Biochemist: The target is a DUF3006 domain-containing protein from Coprothermobacter proteolyticus: MGGGENSMRKGVVDSFEDNGELVVIELEDKTTIAVPKDKFICEVHVNDVVYETESGMWQVDREETKSKLEEVQNLMDELWEKEE

The starting binder is a nanobody, numbered sequentially along its chain: EVQLQASGGGLVQAGGSLRLSCAASGSGNSGMIMAWYRQSPGKERELVAKSFSRRTDYADSVKGRFTISNDAAKNTVDLQMNSLKPEDTAVYYCNADTVRVLFSYLGVEDVWGQGTQVTVSS

The predicted pose of the binder on its target:
């Protein structure tokens, strides 16, 4: 049994709702939650990898976010080359 | 969800200039291929200019007259149109291609803004 009743959660920012006041996150188990923007320690963007801390505040995982951004850049480069 | 808002169209005399602007909202920390297309009545929509990072490309009919500029910090792409001709009369559309990265999937999202009318009178 790996965790208690209050598991630390990790996800990727999918979108924003309620005029930017709600951050929509896809969790690792592929379920979706909405978290109020004021629960984040810093500004977040679509494709940021984020995790919930013990305090209930959310942060950006900067290393994993950087890795995903590099993957996105590579895919966009391919898309550009395929367009005439 | 990315949404695009285009502005700046209007009526101008041949030889004049206009600047179109396209603002993206809901975009992420990734780059987008941003483009301007145009469509005249009875014709197919055609690419005018596209931009990604520091790369640009233009339709031959507008090279030397139009300039696309991309500001990633502001999530905008502008089209400066100089030496306008009646043939440039069209509805101009802003377009963005972006990649969405989730645990569940990796995909391309192709988004279109509402058009803005540019009319060039002789």
């Amino acid at each position: 049994m790996g965790g208690g009743e209050n598991s630390m959660r990790k996800g990727v920012v999918d979108s924003f709702e309620d005029n930017g006041e709600l951050v929509v996150i896809e969790l690792e188990d592929k379920t979706t939650i909405a978290v109020p923007k004021d629960k984040f320690i810093c500004e977040v963007h679509v494709n940021d990898v984020v995790y919930e801390t013990e305090s209930g505040m959310w942060q950006v995982d900067r290393e994993e976010t950087k890795s995903k951004l590099e993957e996105v850049q590579n895919l966009m480069d391919e898309l550009w080359e395929k367009e005439e | 969800e990315v949404q695009l808002q285009a502005s700046g169209g209007g009526l101008v005399q041949a030889g004049g200039s206009l600047r179109l602007s396209c603002a993206a909202s809901g975009s992420g920390n990734s780059g987008m291929i941003m483009a301007w297309y145009r469509q005249s009545p009875g014709k197919e929509r055609e690419l005018v200019a596209k931009s990604f990072s520091r790369r640009t490309d233009y339709a031959d009919s507008v090279k030397g007259r139009f300039t696309i500029s991309n500001d990633a910090a502001k999530n905008t792409v502008d089209l400066q149109m100089n030496s306008l001709k009646p043939e440039d009369t069209a509805v101009y559309y802003c377009n963005a291609d972006t990649v969405r990265v989730l645990f569940s999937y990796l995909g391309v999202e192709d988004v279109w803004g509402q058009g803005t009318q540019v009319t060039v009178s002789s």

Where do they meet?

Structural biologist: The nanobody's CDR loops cover a helical stretch of the target, including Val72, Leu75, Met76, Leu79 and Trp80, and CDR3 also reaches the strands around target Val12 and Glu26. These structures and all the outcomes are computed, not measured.

Biochemist: Binder Val99 in CDR3 rests against target Val72, Leu75 and Met76. Does predicted binding survive Val99Trp intact?

Structural biologist: Yes, about intact. The indole trades target Leu75 for Asn47 and Leu69, and binder Asn29 gains a hydrogen bond to that Asn47. Extra bulk seems tolerated without benefit, so the starting design remains the baseline.

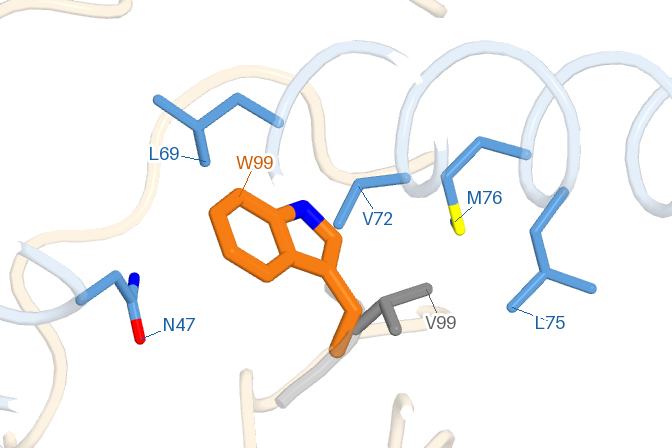
Val99Trp, with the old side chain gray, the new one orange, and target Asn47, Leu69, Val72, Leu75 and Met76 blue. Throughout, dashed lines are the polar contacts of just the one model drawn; a bond that most other predictions lack is treated as absent in the text.

Biochemist: Binder Asp57 in CDR2 touches target Trp80, while Ser104 in CDR3 has no stable partner. Does Asp57Tyr with Ser104Arg leave modelled binding unchanged?

Structural biologist: No, predicted binding goes up, and this mutant becomes the baseline. Tyr57 lies against target Trp80, while Arg104 contacts target Glu28 and hydrogen-bonds to its backbone. Aromatic packing or positive charge beside an acidic patch could help, but their contributions can't be separated.

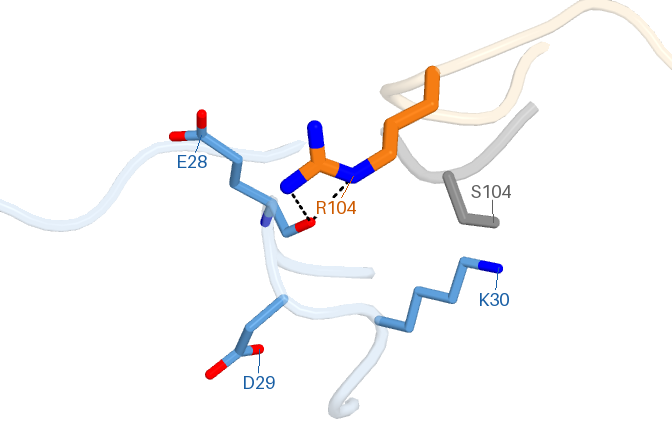
Ser104Arg near target Glu28, Asp29 and Lys30, with the old binder laid onto the new pose.

Biochemist: Binder Leu106 in CDR3 covers target Glu71, Val72 and Leu75. Is Leu106Gly expected to gain or lose affinity?

Structural biologist: It is expected to lose affinity. Glycine holds none of those contacts, and binder Val99 and Val101 lose some packing too. The leucine probably both covers the helix and steadies its own loop.

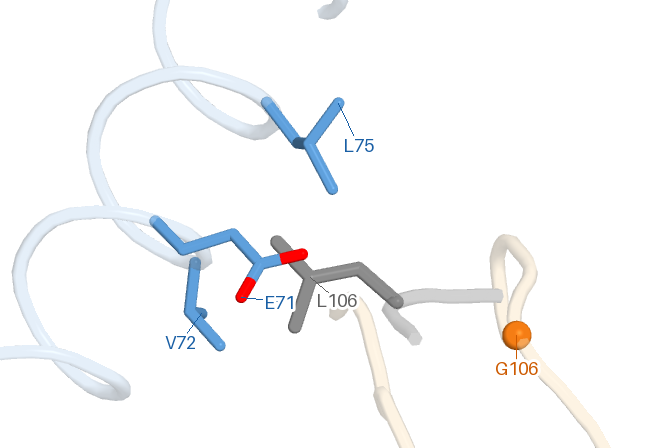
Leu106Gly beside target Glu71, Val72 and Leu75.

Biochemist: Binder Lys50 in CDR2 touches target Trp80 and Glu83 and hydrogen-bonds to the Trp80 backbone. Which way does predicted binding move with Lys50Phe?

Structural biologist: Sharply downward. No reliable pose emerges, so the new contacts are unknown. Presumably the loss of a hydrogen-bond donor and of positive charge near target Glu83 matters.

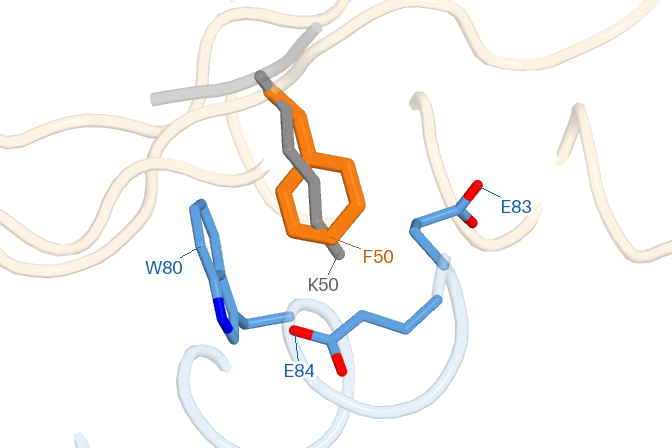
Lys50Phe laid onto the earlier design's pose, beside target Trp80, Glu83 and Glu84.

Biochemist: Binder Phe103 in CDR3 lies over target Lys10, Gly11, Val12 and Glu28, with backbone hydrogen bonds to Glu26 and Lys68. Is Phe103Leu predicted to strengthen binding?

Structural biologist: Yes, and it joins the baseline. Leucine keeps those contacts except the Glu26 bond, and binder Arg100 gains a salt bridge to target Glu26. The smaller hydrophobe may let the loop settle better against the strands.

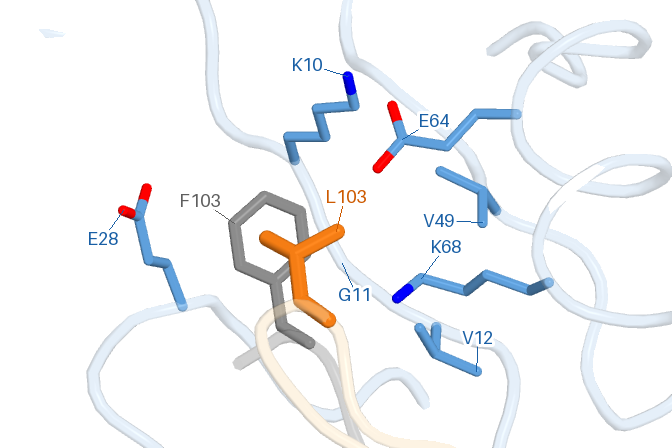
Phe103Leu among target residues including Lys10, Gly11, Val12, Glu28 and Lys68.

Biochemist: Binder Tyr105 in CDR3 touches and hydrogen-bonds to target Lys30. True or false: Tyr105Phe is predicted to bind less tightly than the baseline.

Structural biologist: False; it is predicted to bind more tightly and is carried forward. Yet Phe105 has no lasting target contact, so the contacts don't explain the gain.

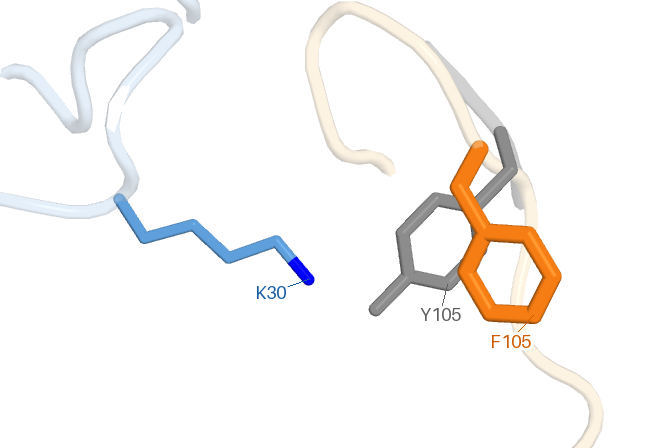
Tyr105Phe near target Lys30.

Biochemist: Binder Gly31 in CDR1 grazes target Met76, and binder Val101 in CDR3 meets target Val12 and Asn47. Does modelled binding survive Gly31His with Val101Leu intact?

Structural biologist: No, it is predicted to weaken. His31 hydrogen-bonds to target Asn47 and touches Val72 and Met76, while Leu101 adds target Lys68 and Val72. However, binder Asn29 loses its hydrogen bonds to target Asp14 and Asn47 and its packing against Val46. Added bulk may displace CDR1, though neither mutation can be singled out.

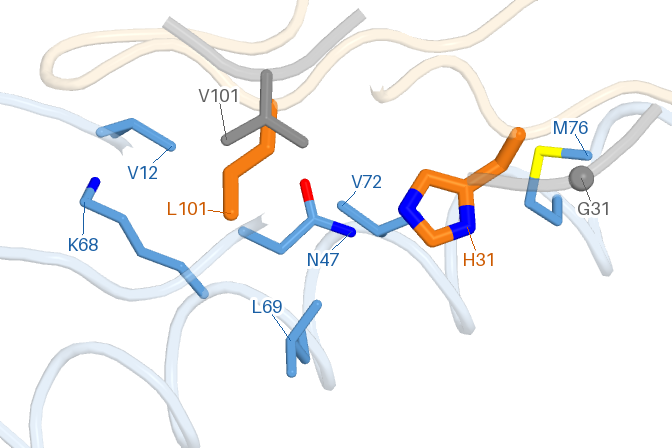
Gly31His and Val101Leu with target residues including Val12, Asn47, Lys68, Val72 and Met76.

Biochemist: Binder Gly28 in CDR1 has no regular target partner. Does Gly28Ser leave predicted binding unchanged?

Structural biologist: No, it goes down. Serine finds no partner either, and neighbouring Asn29 loses the same three contacts. Glycine may allow a backbone shape that positions that asparagine.

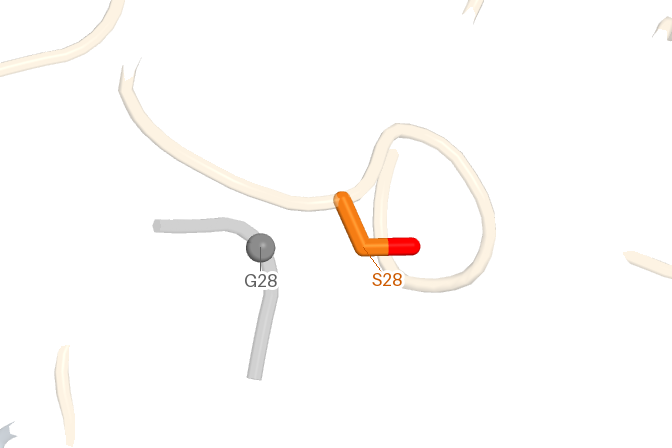
Gly28Ser, with the old binder laid onto the new pose and no target residue close enough to draw.

Biochemist: Binder Thr56 in CDR2 only brushes target Trp80. Should we expect Thr56Lys together with Gly28Ser to gain or lose affinity?

Structural biologist: The prediction is a large loss. Lys56 still only brushes Trp80, Ser28 stays unpartnered, and binder Asn29 again loses its three contacts. The drop exceeds that for Gly28Ser alone, suggesting that lysine adds a cost.

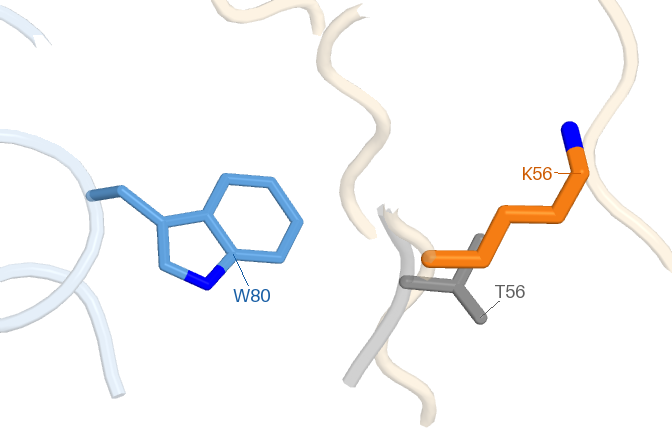
Thr56Lys beside target Trp80.

Biochemist: Binder Gly107 in CDR3 makes no persistent target contact. Which way does modelled binding move when Gly107Glu accompanies Thr56Lys?

Structural biologist: Downward. Neither new side chain gains a partner. Binder Val99 and Val101 gain backbone hydrogen bonds to target Asn47, and binder Arg100 forms a salt bridge with target Asp14, but these apparently don't make up for losses that include binder Asn29's three contacts.

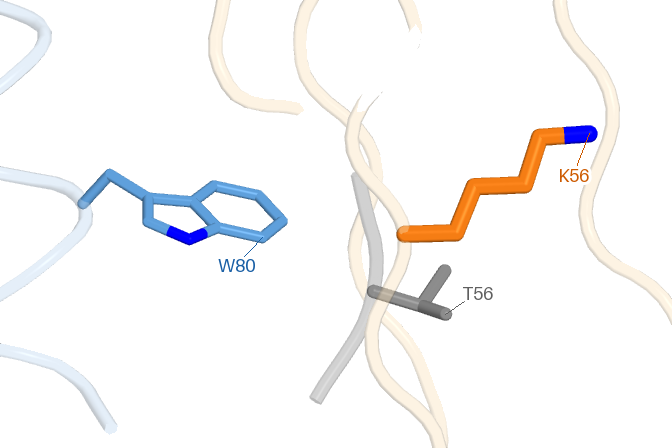
Thr56Lys with target Trp80.

Biochemist: Binder Met32 in CDR1 just reaches target Met76. Is Met32Tyr with Gly28Ser predicted to strengthen binding?

Structural biologist: No, predicted binding weakens greatly. Neither new residue holds on to the target, and binder Asn29 loses its three contacts, although binder Val101 picks up target Lys68. Since Gly28Ser alone costs less, tyrosine may disturb CDR1 further.

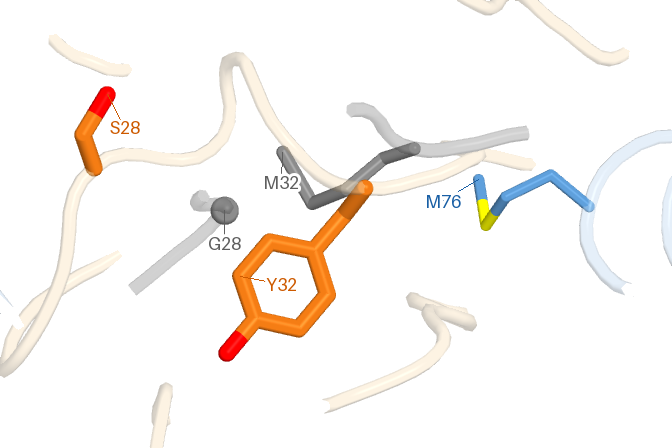
Met32Tyr and Gly28Ser with target Met76.

Biochemist: Take Thr56Lys alone, at the edge of target Trp80. True or false: it is predicted to bind less tightly than the baseline.

Structural biologist: True, far less tightly. The marginal Trp80 contact persists, while binder Asn29 loses both hydrogen bonds. Nothing local explains so large a drop. The milder loss alongside Gly107Glu suggests that the glutamate partly compensates.

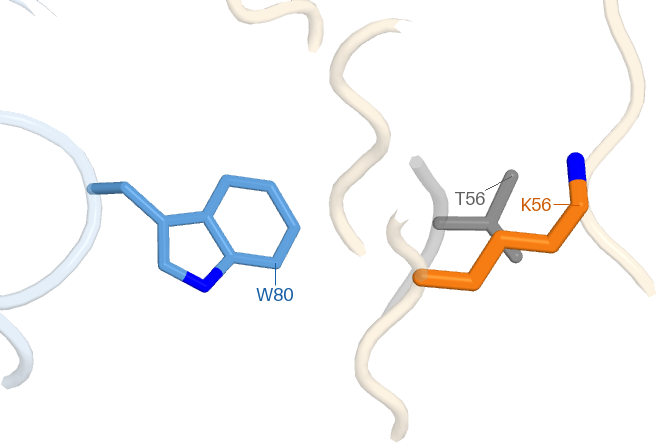
Thr56Lys next to target Trp80.

Biochemist: Binder Val108 in CDR3 sits against target Leu75 and Leu79. Does computed binding survive Val108Asn intact?

Structural biologist: No, it falls steeply. Asparagine keeps only a glancing contact with Leu79, and binder Asn29 loses its three contacts. A polar amide probably suits these two leucines poorly, since their side chains offer it no hydrogen bonds.

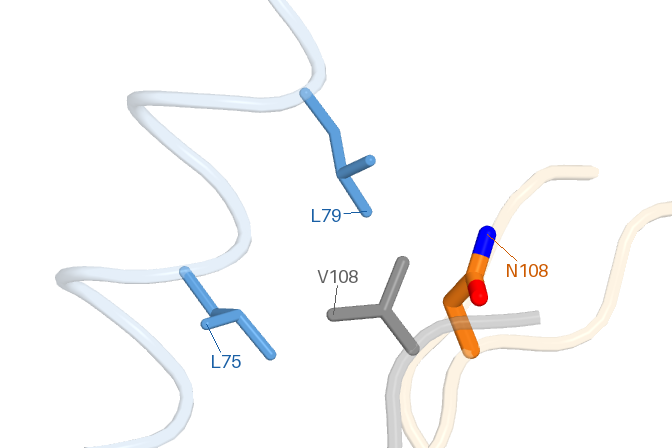
Val108Asn beside target Leu75 and Leu79.

Biochemist: Binder Leu103 covers target Lys10, Gly11, Val12 and Glu28. Does Leu103Val leave predicted binding unchanged?

Structural biologist: No, it goes down. Valine no longer reaches Lys10, and binder Arg104 loses its packing and the salt bridge it makes with target Glu28 in the baseline. Leucine outperforms both phenylalanine and valine, so this position seems to want reach without a ring's bulk.

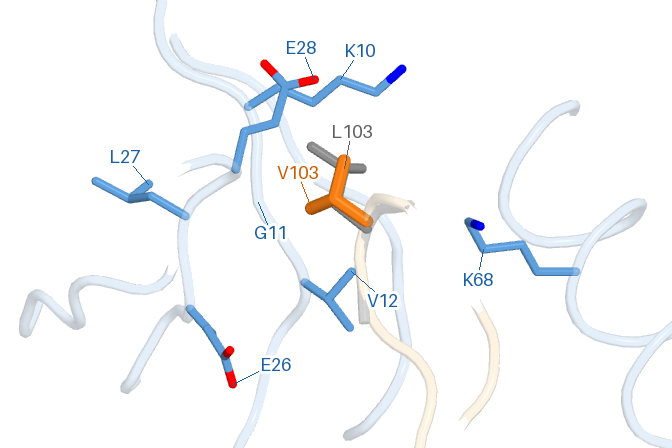
Leu103Val among target residues including Lys10, Gly11, Val12, Glu28 and Lys68.

Biochemist: Binder Ser30 in CDR1 hydrogen-bonds to target Asn47. Is Ser30Thr expected to gain or lose affinity?

Structural biologist: It is expected to lose a great deal. Threonine touches target Val72 instead of bonding to Asn47, and binder Asn29 loses both hydrogen bonds. The extra methyl may turn the hydroxyl away and shift the loop.

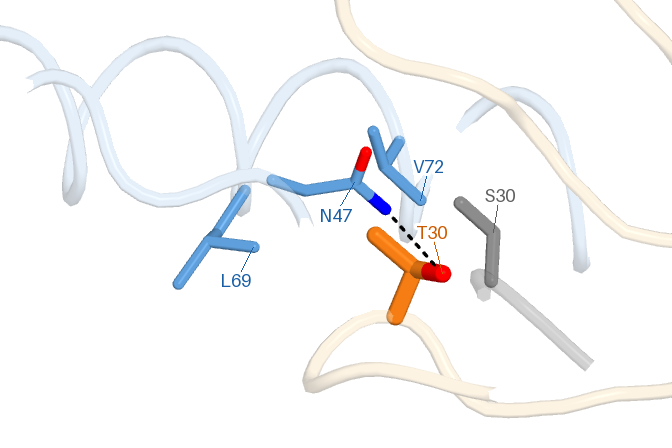
Ser30Thr near target Asn47, Leu69 and Val72.

Biochemist: Binder Gly31 has only that light contact with target Met76. Which way does predicted binding move with Gly31Pro?

Structural biologist: Far downward. Proline meets target Val72, and binder Arg100 and Val101 pick up target Asp14 and Lys68 respectively, but binder Asn29 loses its three contacts. Proline's ring restricts the backbone, probably in a shape that suits CDR1 poorly.

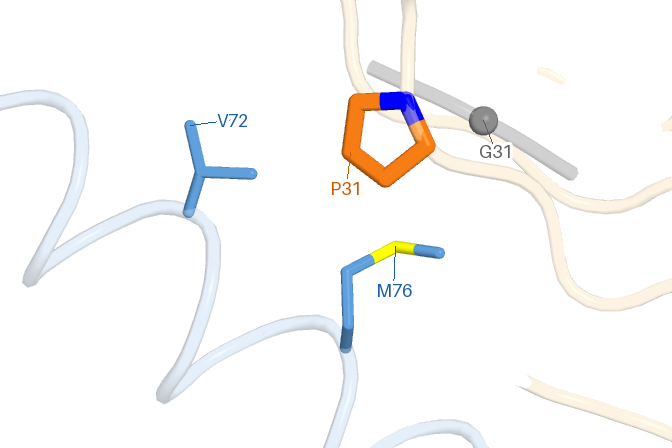
Gly31Pro beside target Val72 and Met76.

Biochemist: Which design comes out best overall?

Structural biologist: The baseline carrying Asp57Tyr, Phe103Leu, Ser104Arg and Tyr105Phe, which has a confidently modelled interface and is predicted to bind far better than the start: EVQLQASGGGLVQAGGSLRLSCAASGSGNSGMIMAWYRQSPGKERELVAKSFSRRTYYADSVKGRFTISNDAAKNTVDLQMNSLKPEDTAVYYCNADTVRVLLRFLGVEDVWGQGTQVTVSS

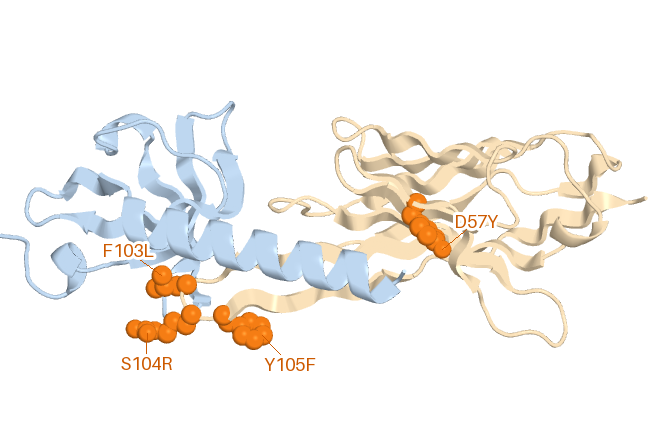
The whole final complex, with the target pale blue, the binder pale orange and the side chains that differ from the start as orange spheres.

Biochemist: So what does this target want from a binder?

Structural biologist: The predictions favor hydrophobic cover for its helix, from binder Val99, Leu106 and Val108, alongside the untested Ile33 and Phe52. Around target Trp80, they favor keeping binder Lys50, with its hydrogen bond, and Thr56. On the strands, they prefer leucine at binder position 103, with binder Arg100 and Arg104 facing target Glu26 and Glu28, although Arg104's benefit is known only jointly with Tyr57. Phenylalanine is preferred to tyrosine at binder position 105, for unclear reasons.

In CDR1, they favor small residues, Gly28, Ser30 and Gly31, around an Asn29 that hydrogen-bonds to target Asp14 and Asn47. Those bonds also vanish with distant mutations, so their loss may be a symptom of poor fit as much as a cause. The predictions argue against enlarging or stiffening that loop, putting phenylalanine at binder position 50 or lysine at 56, and stripping away or making polar the side chains that cover the helix.